# Mutating a nanobody against a YdhG-like domain-containing protein

The target was a YdhG-like domain-containing protein from Pedobacter.

Target sequence: MKTDFVEIFQTIRAGLQPYTANGFTALVNSETNYELWSERKVSFEGRKEAPMYFTSVKILKGYVGFYLMSLYIEPELKAMLHPDLLKLLKGKSCFNIKRMDDTLMAQIDEALAVTFTFYKQKGWV

Starting nanobody sequence: EVQLVESGGGLVQPGGSLTLSCAASGFTDPIDEMAWYRQAPGKKRELVAGIDIGDFANYADSVKGRFTISRDNAKNSVYLQMNSLRAEDTAVYYCAAETSSSDSSGEFDYWGQGTLVTVSS

Modelled complex:
């Protein structure tokens, strides 16, 4: 069980890192913020062609934030995520993580796979 | 102190255009989503448009193709460009914000005081 935010951040970041081999670029990569974007320019209703935000992990005040943009875009994807992970979801796309274990990390890995499949199906990566 | 301050409301003729602005200050957490709501007299407050931290926008069906929401993260501001205005767009427009730590799923925790838009001949 990890409760140190740097350790939690690094654990999640390690789970995000392999996606740089799957069409994503770490456009932000610091000790407190790691963001993965697809540089495939995407045109979308009401939005100019631009790189497409995928996911990030950030050390924030009082928690580690894990963002999944797919949940904002397509809320029905929540039905494919583990209920225990969903209990940590605040707002529309940010999981607030204060404790980490292997079970939670596995649930995060599954959520990444689901949302990556969604991005592939849309042609965003 | 957390504040959302709207501006840009006014009187405009049908078919006209107007730009609303909302400036956020005093937030210590990232703002995940900002949105515009409106409330006409005697009606419930309704979502007009929202935009998230990744610049993905969503719109009420009644404003699609006429309104555009945009966001300037450097200024912590959100804008609503309103084109082809109609009498039924007359309402008080409210800015709303949701942070990364909000406990309300789908509800906004922070609201501005509103700016009046009147569309009439």
């Amino acid at each position: 069980m990890k409760t140190d935010f740097v350790e939690i951040f690094q654990t999640i970041r390690a789970g995000l890192q392999p996606y740089t081999a799957n069409g994503f670029t770490a456009l932000v990569n610091s000790e407190t913020n790691y963001e993965l974007w697809s540089e495939r320019k995407v045109s979308f209703e009401g939005r100019k062609e631009a790189p497409m935000y995928f996911t990030s992990v950030k050390i924030l005040k009082g928690y580690v934030g894990f963002y999944l943009m797919s949940l904002y875009i397509e809320p029905e994807l929540k039905a494919m995520l583990h209920p225990d992970l969903l209990k940590l979801l605040k707002g529309k796309s940010c999981f607030n993580i204060k404790r980490m274990d292997d079970t939670l990390m596995a649930q995060i890995d599954e959520a990444l796979a689901v949302t990556f499949t969604f991005y592939k199906q849309k042609g965003w990566v | 102190e957390v504040q959302l301050v709207e501006s840009g409301g006014g009187l405009v003729q049908p078919g006209g255009s107007l730009t609303l602005s909302c400036a956020a200050s005093g937030f210590t957490d990232p703002i995940d989503e900002m949105a515009w709501y409106r409330q006409a007299p005697g009606k419930k407050r309704e979502l007009v448009a929202g935009i998230d931290i990744g610049d993905f926008a969503n719109y009420a069906d009644s404003v699609k193709g006429r309104f555009t929401i945009s966001r300037d993260n450097a200024k912590n501001s959100v804008y609503l460009q309103m084109n082809s205005l109609r009498a039924e767009d007359t309402a008080v427009y409210y800015c709303a914000a949701e942070t990364s730590s909000s406990d309300s799923s789908g509800e906004f925790d922070y609201w501005g005081q509103g700016t009046l838009v009147t569309v009439s001949s």

All structures and binding effects described here were computed, not measured.

## 1. F56S and S101G

Swapping in F56S and S101G gave a weaker predicted binder than the starting design, which remained the running best. In the binder's CDR2, Phe56 had rested against the target's Phe44, Met69, Tyr72 and Ile73, while Ser101 in CDR3 had touched target Tyr63. The variant could not be placed reliably. Serine would cover little of that hydrophobic patch, a plausible cost, but neither mutation was tested alone.

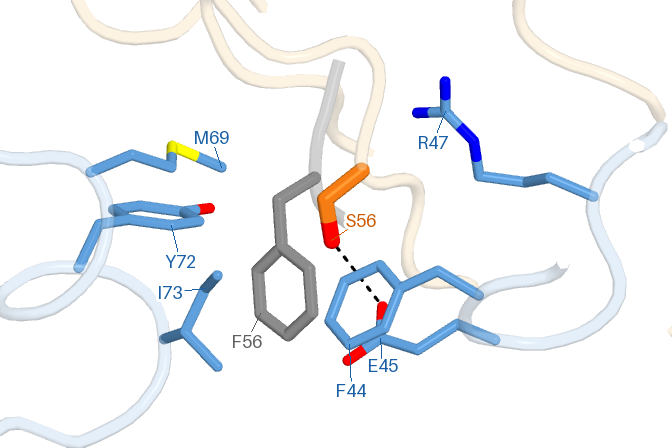
F56S near target Phe44, Met69, Tyr72 and Ile73, with the old side chain in gray, the new one in orange and target residues in blue. Dashes in these pictures mark polar contacts in a single prediction; the discussion ignores those that don't recur across predictions.

## 2. S100K

Predicted binding by the S100K variant trailed that of the running best. Binder Ser100 had fitted against target Tyr63 and Cys94, with a hydrogen bond to Tyr67 and a backbone hydrogen bond to Asn96. No dependable pose emerged with lysine, whose long, charged side chain may not have fitted there.

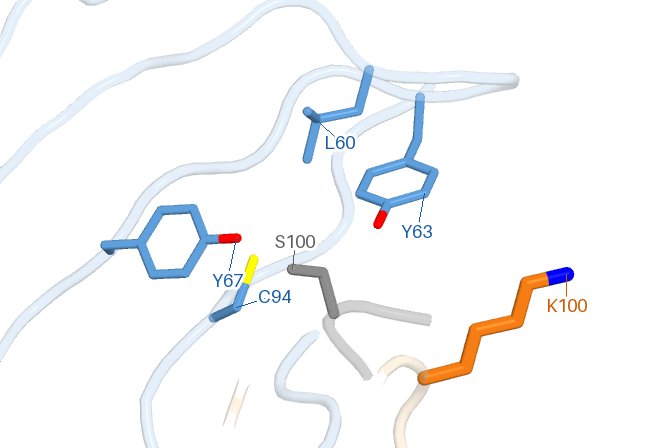
S100K, laid onto the earlier design's pose, with target Leu60, Tyr63, Tyr67 and Cys94.

## 3. F56Y and S100R

By the model's reckoning, the variant with F56Y and S100R was a weaker binder than the running best. Its placement was uncertain. Tyrosine added a hydroxyl to the ring that had met the target's hydrophobic patch, and arginine replaced the small serine beside target Tyr63 and Cys94. Like lysine, arginine may have been too bulky, although the two mutations could not be separated.

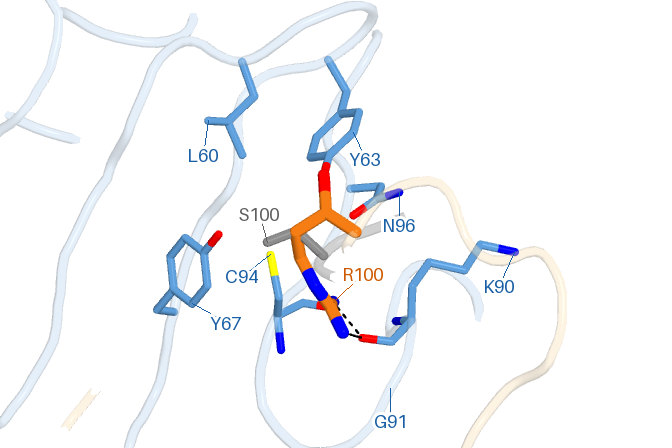
S100R with target residues including Tyr63, Tyr67, Cys94 and Asn96.

## 4. S105A

With S105A swapped in, the nanobody ended up a weaker predicted binder. Ser105 in CDR3 had made no lasting contact with the target, and the variant lacked a trustworthy pose. The contacts did not explain the loss.

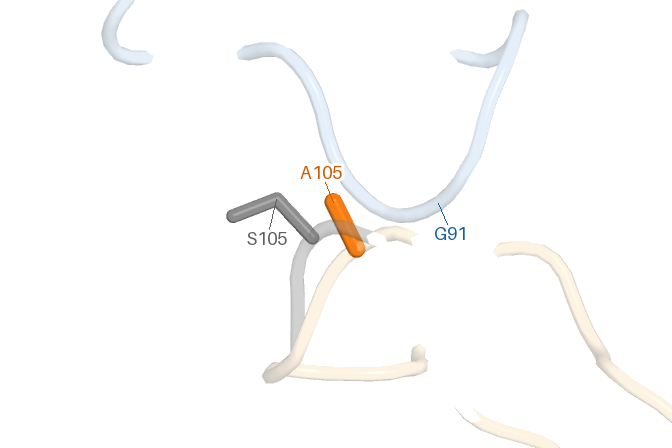
S105A with target Gly91.

## 5. S101D

Computed binding by the S101D variant fell short of the running best. Binder Ser101 had leaned on target Tyr63, but the aspartate could not be located with confidence. A carboxylate is costly to withdraw from water, and an aromatic neighbor may have offered little in return.

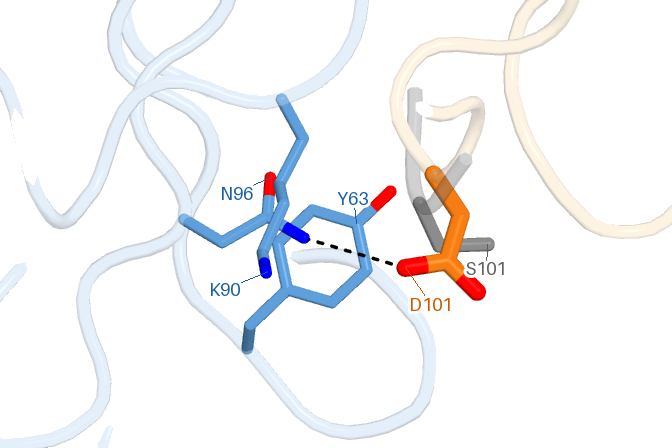
S101D with target Tyr63, Lys90 and Asn96.

## 6. E98R and D103G

The model judged the variant with E98R and D103G a weaker binder than the running best. Glu98 in CDR3 had touched target Gly91 and formed a salt bridge with Lys92, whereas binder Asp103 had no regular partner. The variant's pose was unresolved. Arginine may have repelled the target's lysine, or glycine may have loosened the loop.

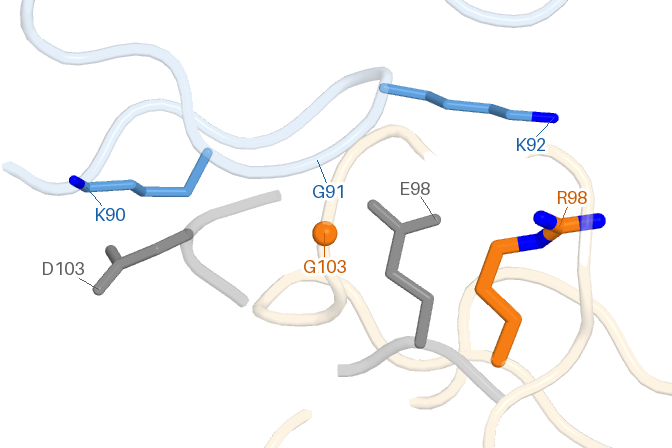
E98R and D103G with target Lys90, Gly91 and Lys92.

## 7. G50L

Swapping in G50L left predicted binding much like that of the running best, still the starting design. Gly50 in CDR2 had only grazed target Tyr72. Without a reliable pose for the variant, it was unclear whether leucine reached that ring.

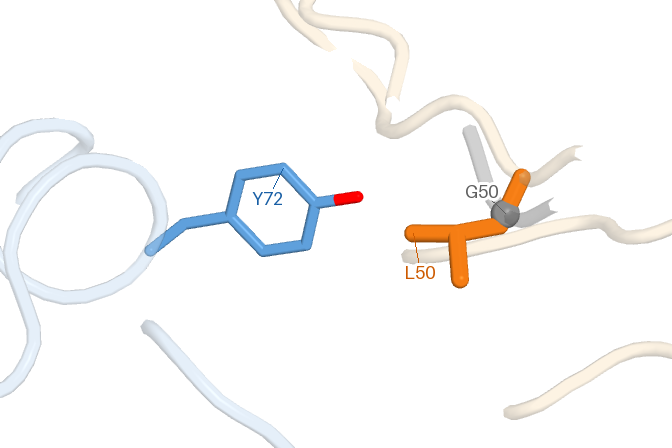
G50L with target Tyr72.

## 8. F56W

Predicted binding by the F56W variant far surpassed that of the running best, and the mutation was carried forward. Binder Trp56 kept the phenylalanine's contacts with target Phe44, Met69, Tyr72 and Ile73 and also reached Met52 and Trp124. The larger indole probably filled this aromatic and aliphatic patch more completely, shielding more nonpolar surface from water.

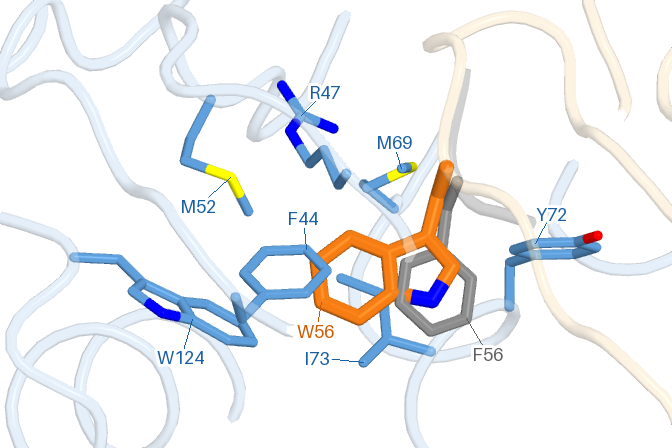
F56W with target Phe44, Met52, Met69, Tyr72, Ile73 and Trp124.

## 9. G106D

By the model's reckoning, the G106D variant was a stronger binder than the running best, which it replaced. Gly106 in CDR3 had brushed target Lys92, yet the aspartate made no persistent target contact. The contacts therefore did not explain the gain, though a stiffer loop or long-range attraction to the lysine was possible.

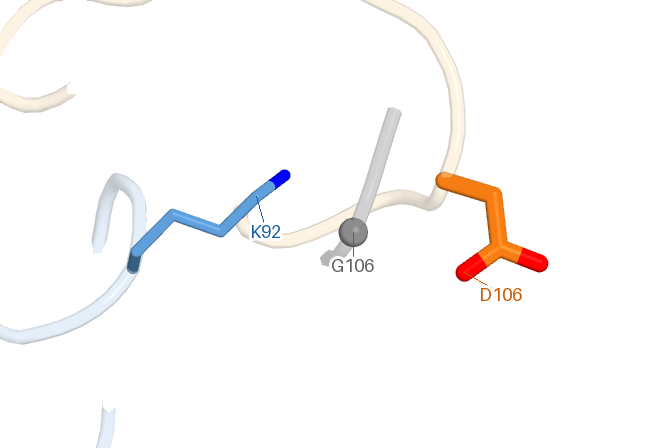
G106D with target Lys92.

## 10. D52A

Swapping in D52A produced a stronger predicted binder and a new running best. At this CDR2 position, both aspartate and alanine lay against target Tyr72. Elsewhere, binder Asp32 left target Lys92 and Ser93 to meet Tyr67 and hydrogen bond with it, and binder Ile53 gained contact with target Tyr53. Alanine may have spared the cost of burying a charge beside an aromatic ring, and the rearrangement may also have helped.

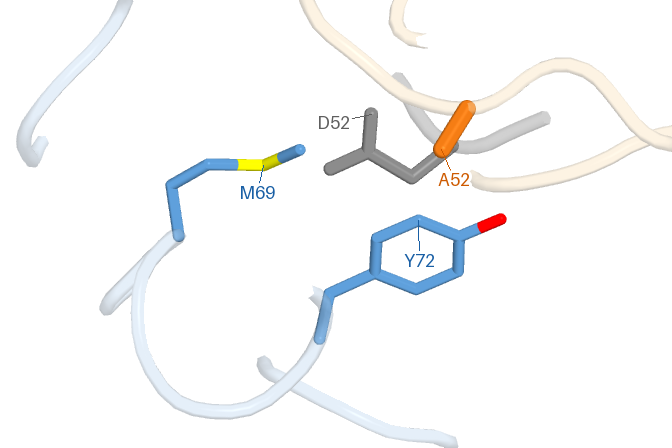
D52A with target Met69 and Tyr72.

## 11. I53A

Modelled binding by the I53A variant resembled that of the running best, and the mutation was not kept. Ile53 in CDR2 had touched target Tyr53 and Tyr67, while alanine reached only Tyr53. Binder Asp32 also lost its hold on target Tyr67. However, binder Ser100 moved its hydrogen bond from target Tyr63 to Tyr67, and binder Asp103 gained a salt bridge with target Lys90. These changes may have roughly cancelled.

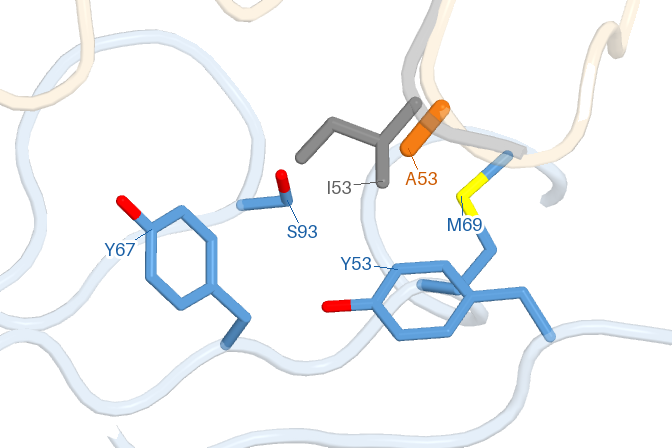
I53A with target Tyr53, Tyr67, Met69 and Ser93.

## 12. N58T and E98Y

The model rated the variant with N58T and E98Y a stronger binder than the running best, and both mutations were retained. Asn58 in CDR2 had hydrogen bonded to target Tyr72, which threonine scarcely reached. Binder Tyr98 stayed against target Gly91 and Lys92 but gave up the glutamate's salt bridge to that lysine and hydrogen bond to its backbone. Those polar links were thus dispensable in this combination. A flat ring may suit a glycine and the aliphatic stem of a lysine, but neither mutation could be credited alone.

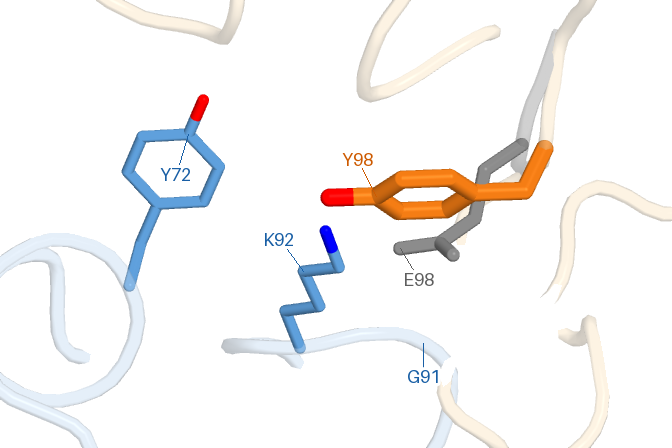
E98Y with target Tyr72, Gly91 and Lys92.

## 13. S102G

With S102G swapped in, the nanobody ended up a far weaker predicted binder, so serine stayed. Both residues formed the same main-chain hydrogen bond between CDR3 and target Gly91, leaving the loss unexplained by contacts. Glycine permits many more backbone conformations and may have made the loop costlier to hold in its bound shape.

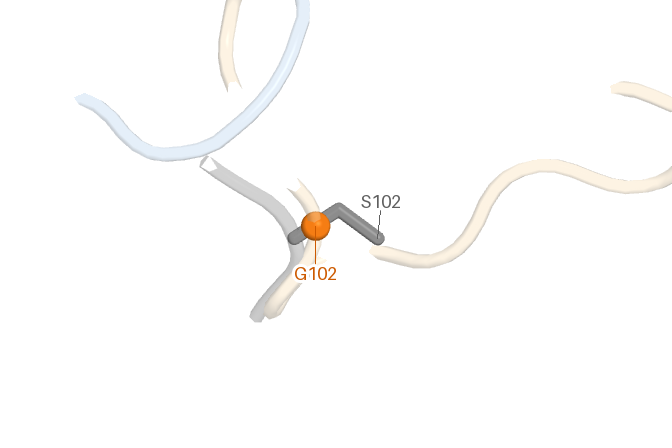
Close-up of S102G in the binder.

## 14. E33I

Predicted binding by the E33I variant trailed far behind that of the running best, and the mutation was dropped. Glu33 in CDR1 had lain against target Tyr72, hydrogen bonded to it and formed a salt bridge with Lys92. The variant had no convincing pose. Isoleucine can supply neither polar interaction, which probably accounted for the large loss.

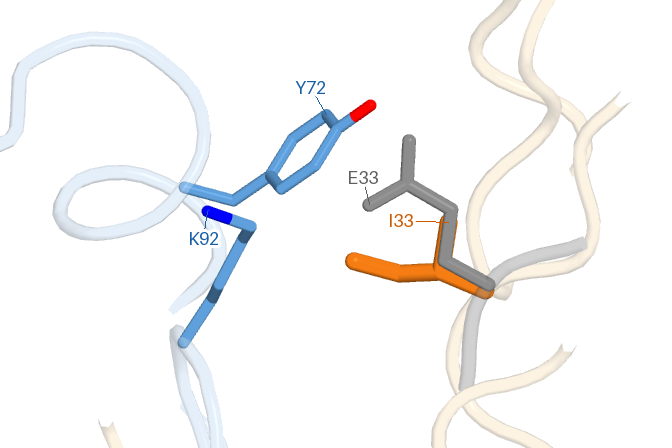
E33I with target Tyr72 and Lys92.

## 15. D55N and A57L

By the model's reckoning, the variant with D55N and A57L was a stronger binder, and it became the running best. In CDR2, Asn55 only skimmed target Arg47, as aspartate had. Binder Leu57 also brushed that arginine, whereas alanine had lacked a steady partner, and binder Trp56 now pressed against it. The pair may have settled the loop so that the indole met the arginine, although their separate contributions were unknown.

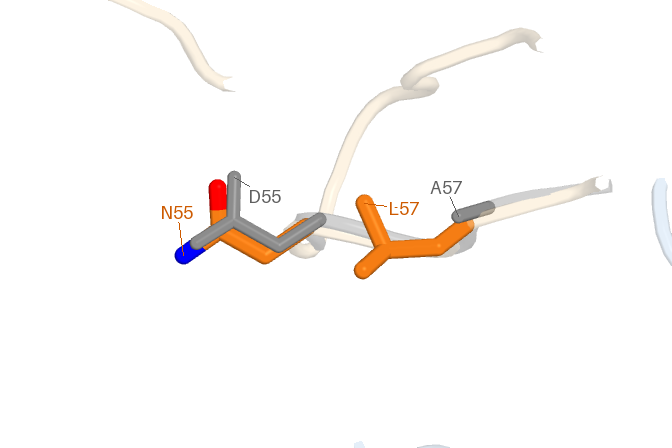
Close-up of D55N and A57L in the binder.

## 16. G54L

Swapping in G54L gave a far weaker predicted binder, and the running best stood. Gly54 in CDR2 had made only glancing contact with target Trp37, Arg47 and Tyr53, while leucine sat against Trp37 and Tyr53. Closer hydrophobic contact did not explain a loss. The loop may have needed a backbone conformation that favors glycine, or leucine may have crowded the interface.

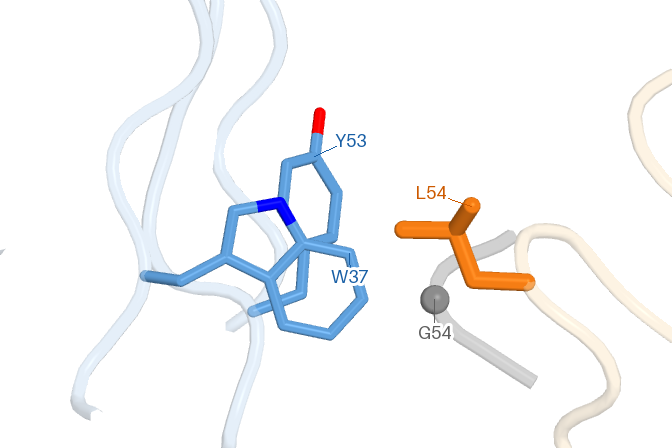
G54L with target Trp37 and Tyr53.

## 17. P30L

Computed binding by the P30L variant resembled that of the running best, so proline was retained. Pro30 in CDR1 had rested on target Leu60. Leucine preserved that contact and extended to target Lys58, but the extra reach apparently brought no net benefit.

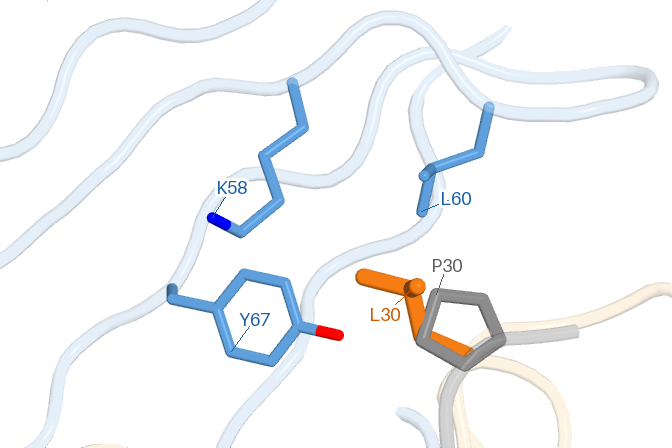
P30L with target Lys58, Leu60 and Tyr67.

## 18. P30V

The model found the P30V variant about as good a binder as the running best, which stayed unchanged. Valine met target Leu60 just as proline had. Since proline, leucine and valine performed alike, this binder position seemed to tolerate nonpolar side chains of different shapes.

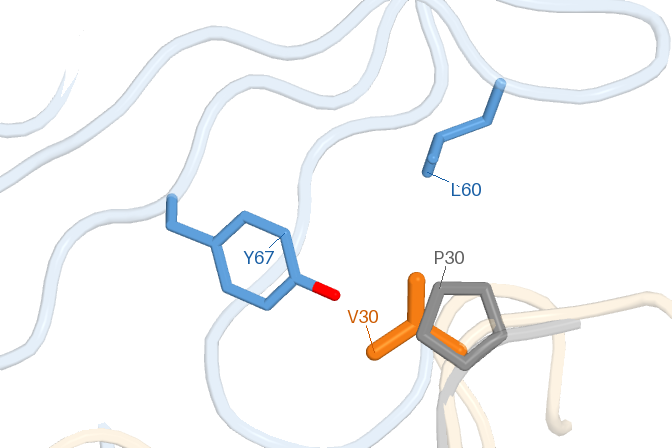
P30V with target Leu60 and Tyr67.

## The final design and what the target favors

The overall best design carried D52A, D55N, F56W, A57L, N58T, E98Y and G106D. It was predicted to bind far better than the starting nanobody, and its interface was modelled with confidence.

Final sequence: EVQLVESGGGLVQPGGSLTLSCAASGFTDPIDEMAWYRQAPGKKRELVAGIAIGNWLTYADSVKGRFTISRDNAKNSVYLQMNSLRAEDTAVYYCAAYTSSSDSSDEFDYWGQGTLVTVSS

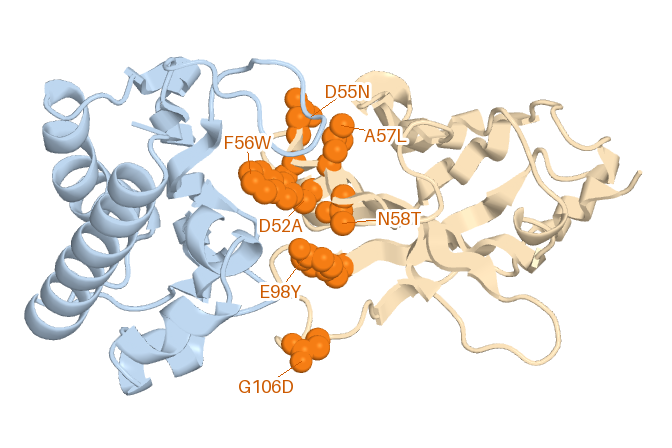
The whole final complex, with the target in pale blue, the binder in pale orange and side chains that differ from the start as orange spheres.

The predictions favored a large aromatic side chain at binder position 56, where tryptophan finally lay against target Phe44, Arg47, Met69, Tyr72, Ile73 and Trp124. Nearby in CDR2, they preferred small, uncharged alanine to aspartate at 52, and glycine to leucine at 54. In CDR1, they favored Glu33, whose carboxylate linked target Tyr72 and Lys92.

In CDR3, the predictions favored small, polar serines at 100 to 102, along target Tyr63, Gly91, Cys94 and Asn96. Binder Tyr98 with Thr58, and Asn55 with Leu57, were supported only as pairs, while Asp106 helped without a steady contact. Binder positions 30 and 53 tolerated the nonpolar replacements tried.

The modelled results argued most strongly against replacing binder Glu33 with a hydrophobic residue, adding bulk at 54 or putting glycine at 102. They also disfavored a long, positive side chain at 100, aspartate at 101 and alanine at 105.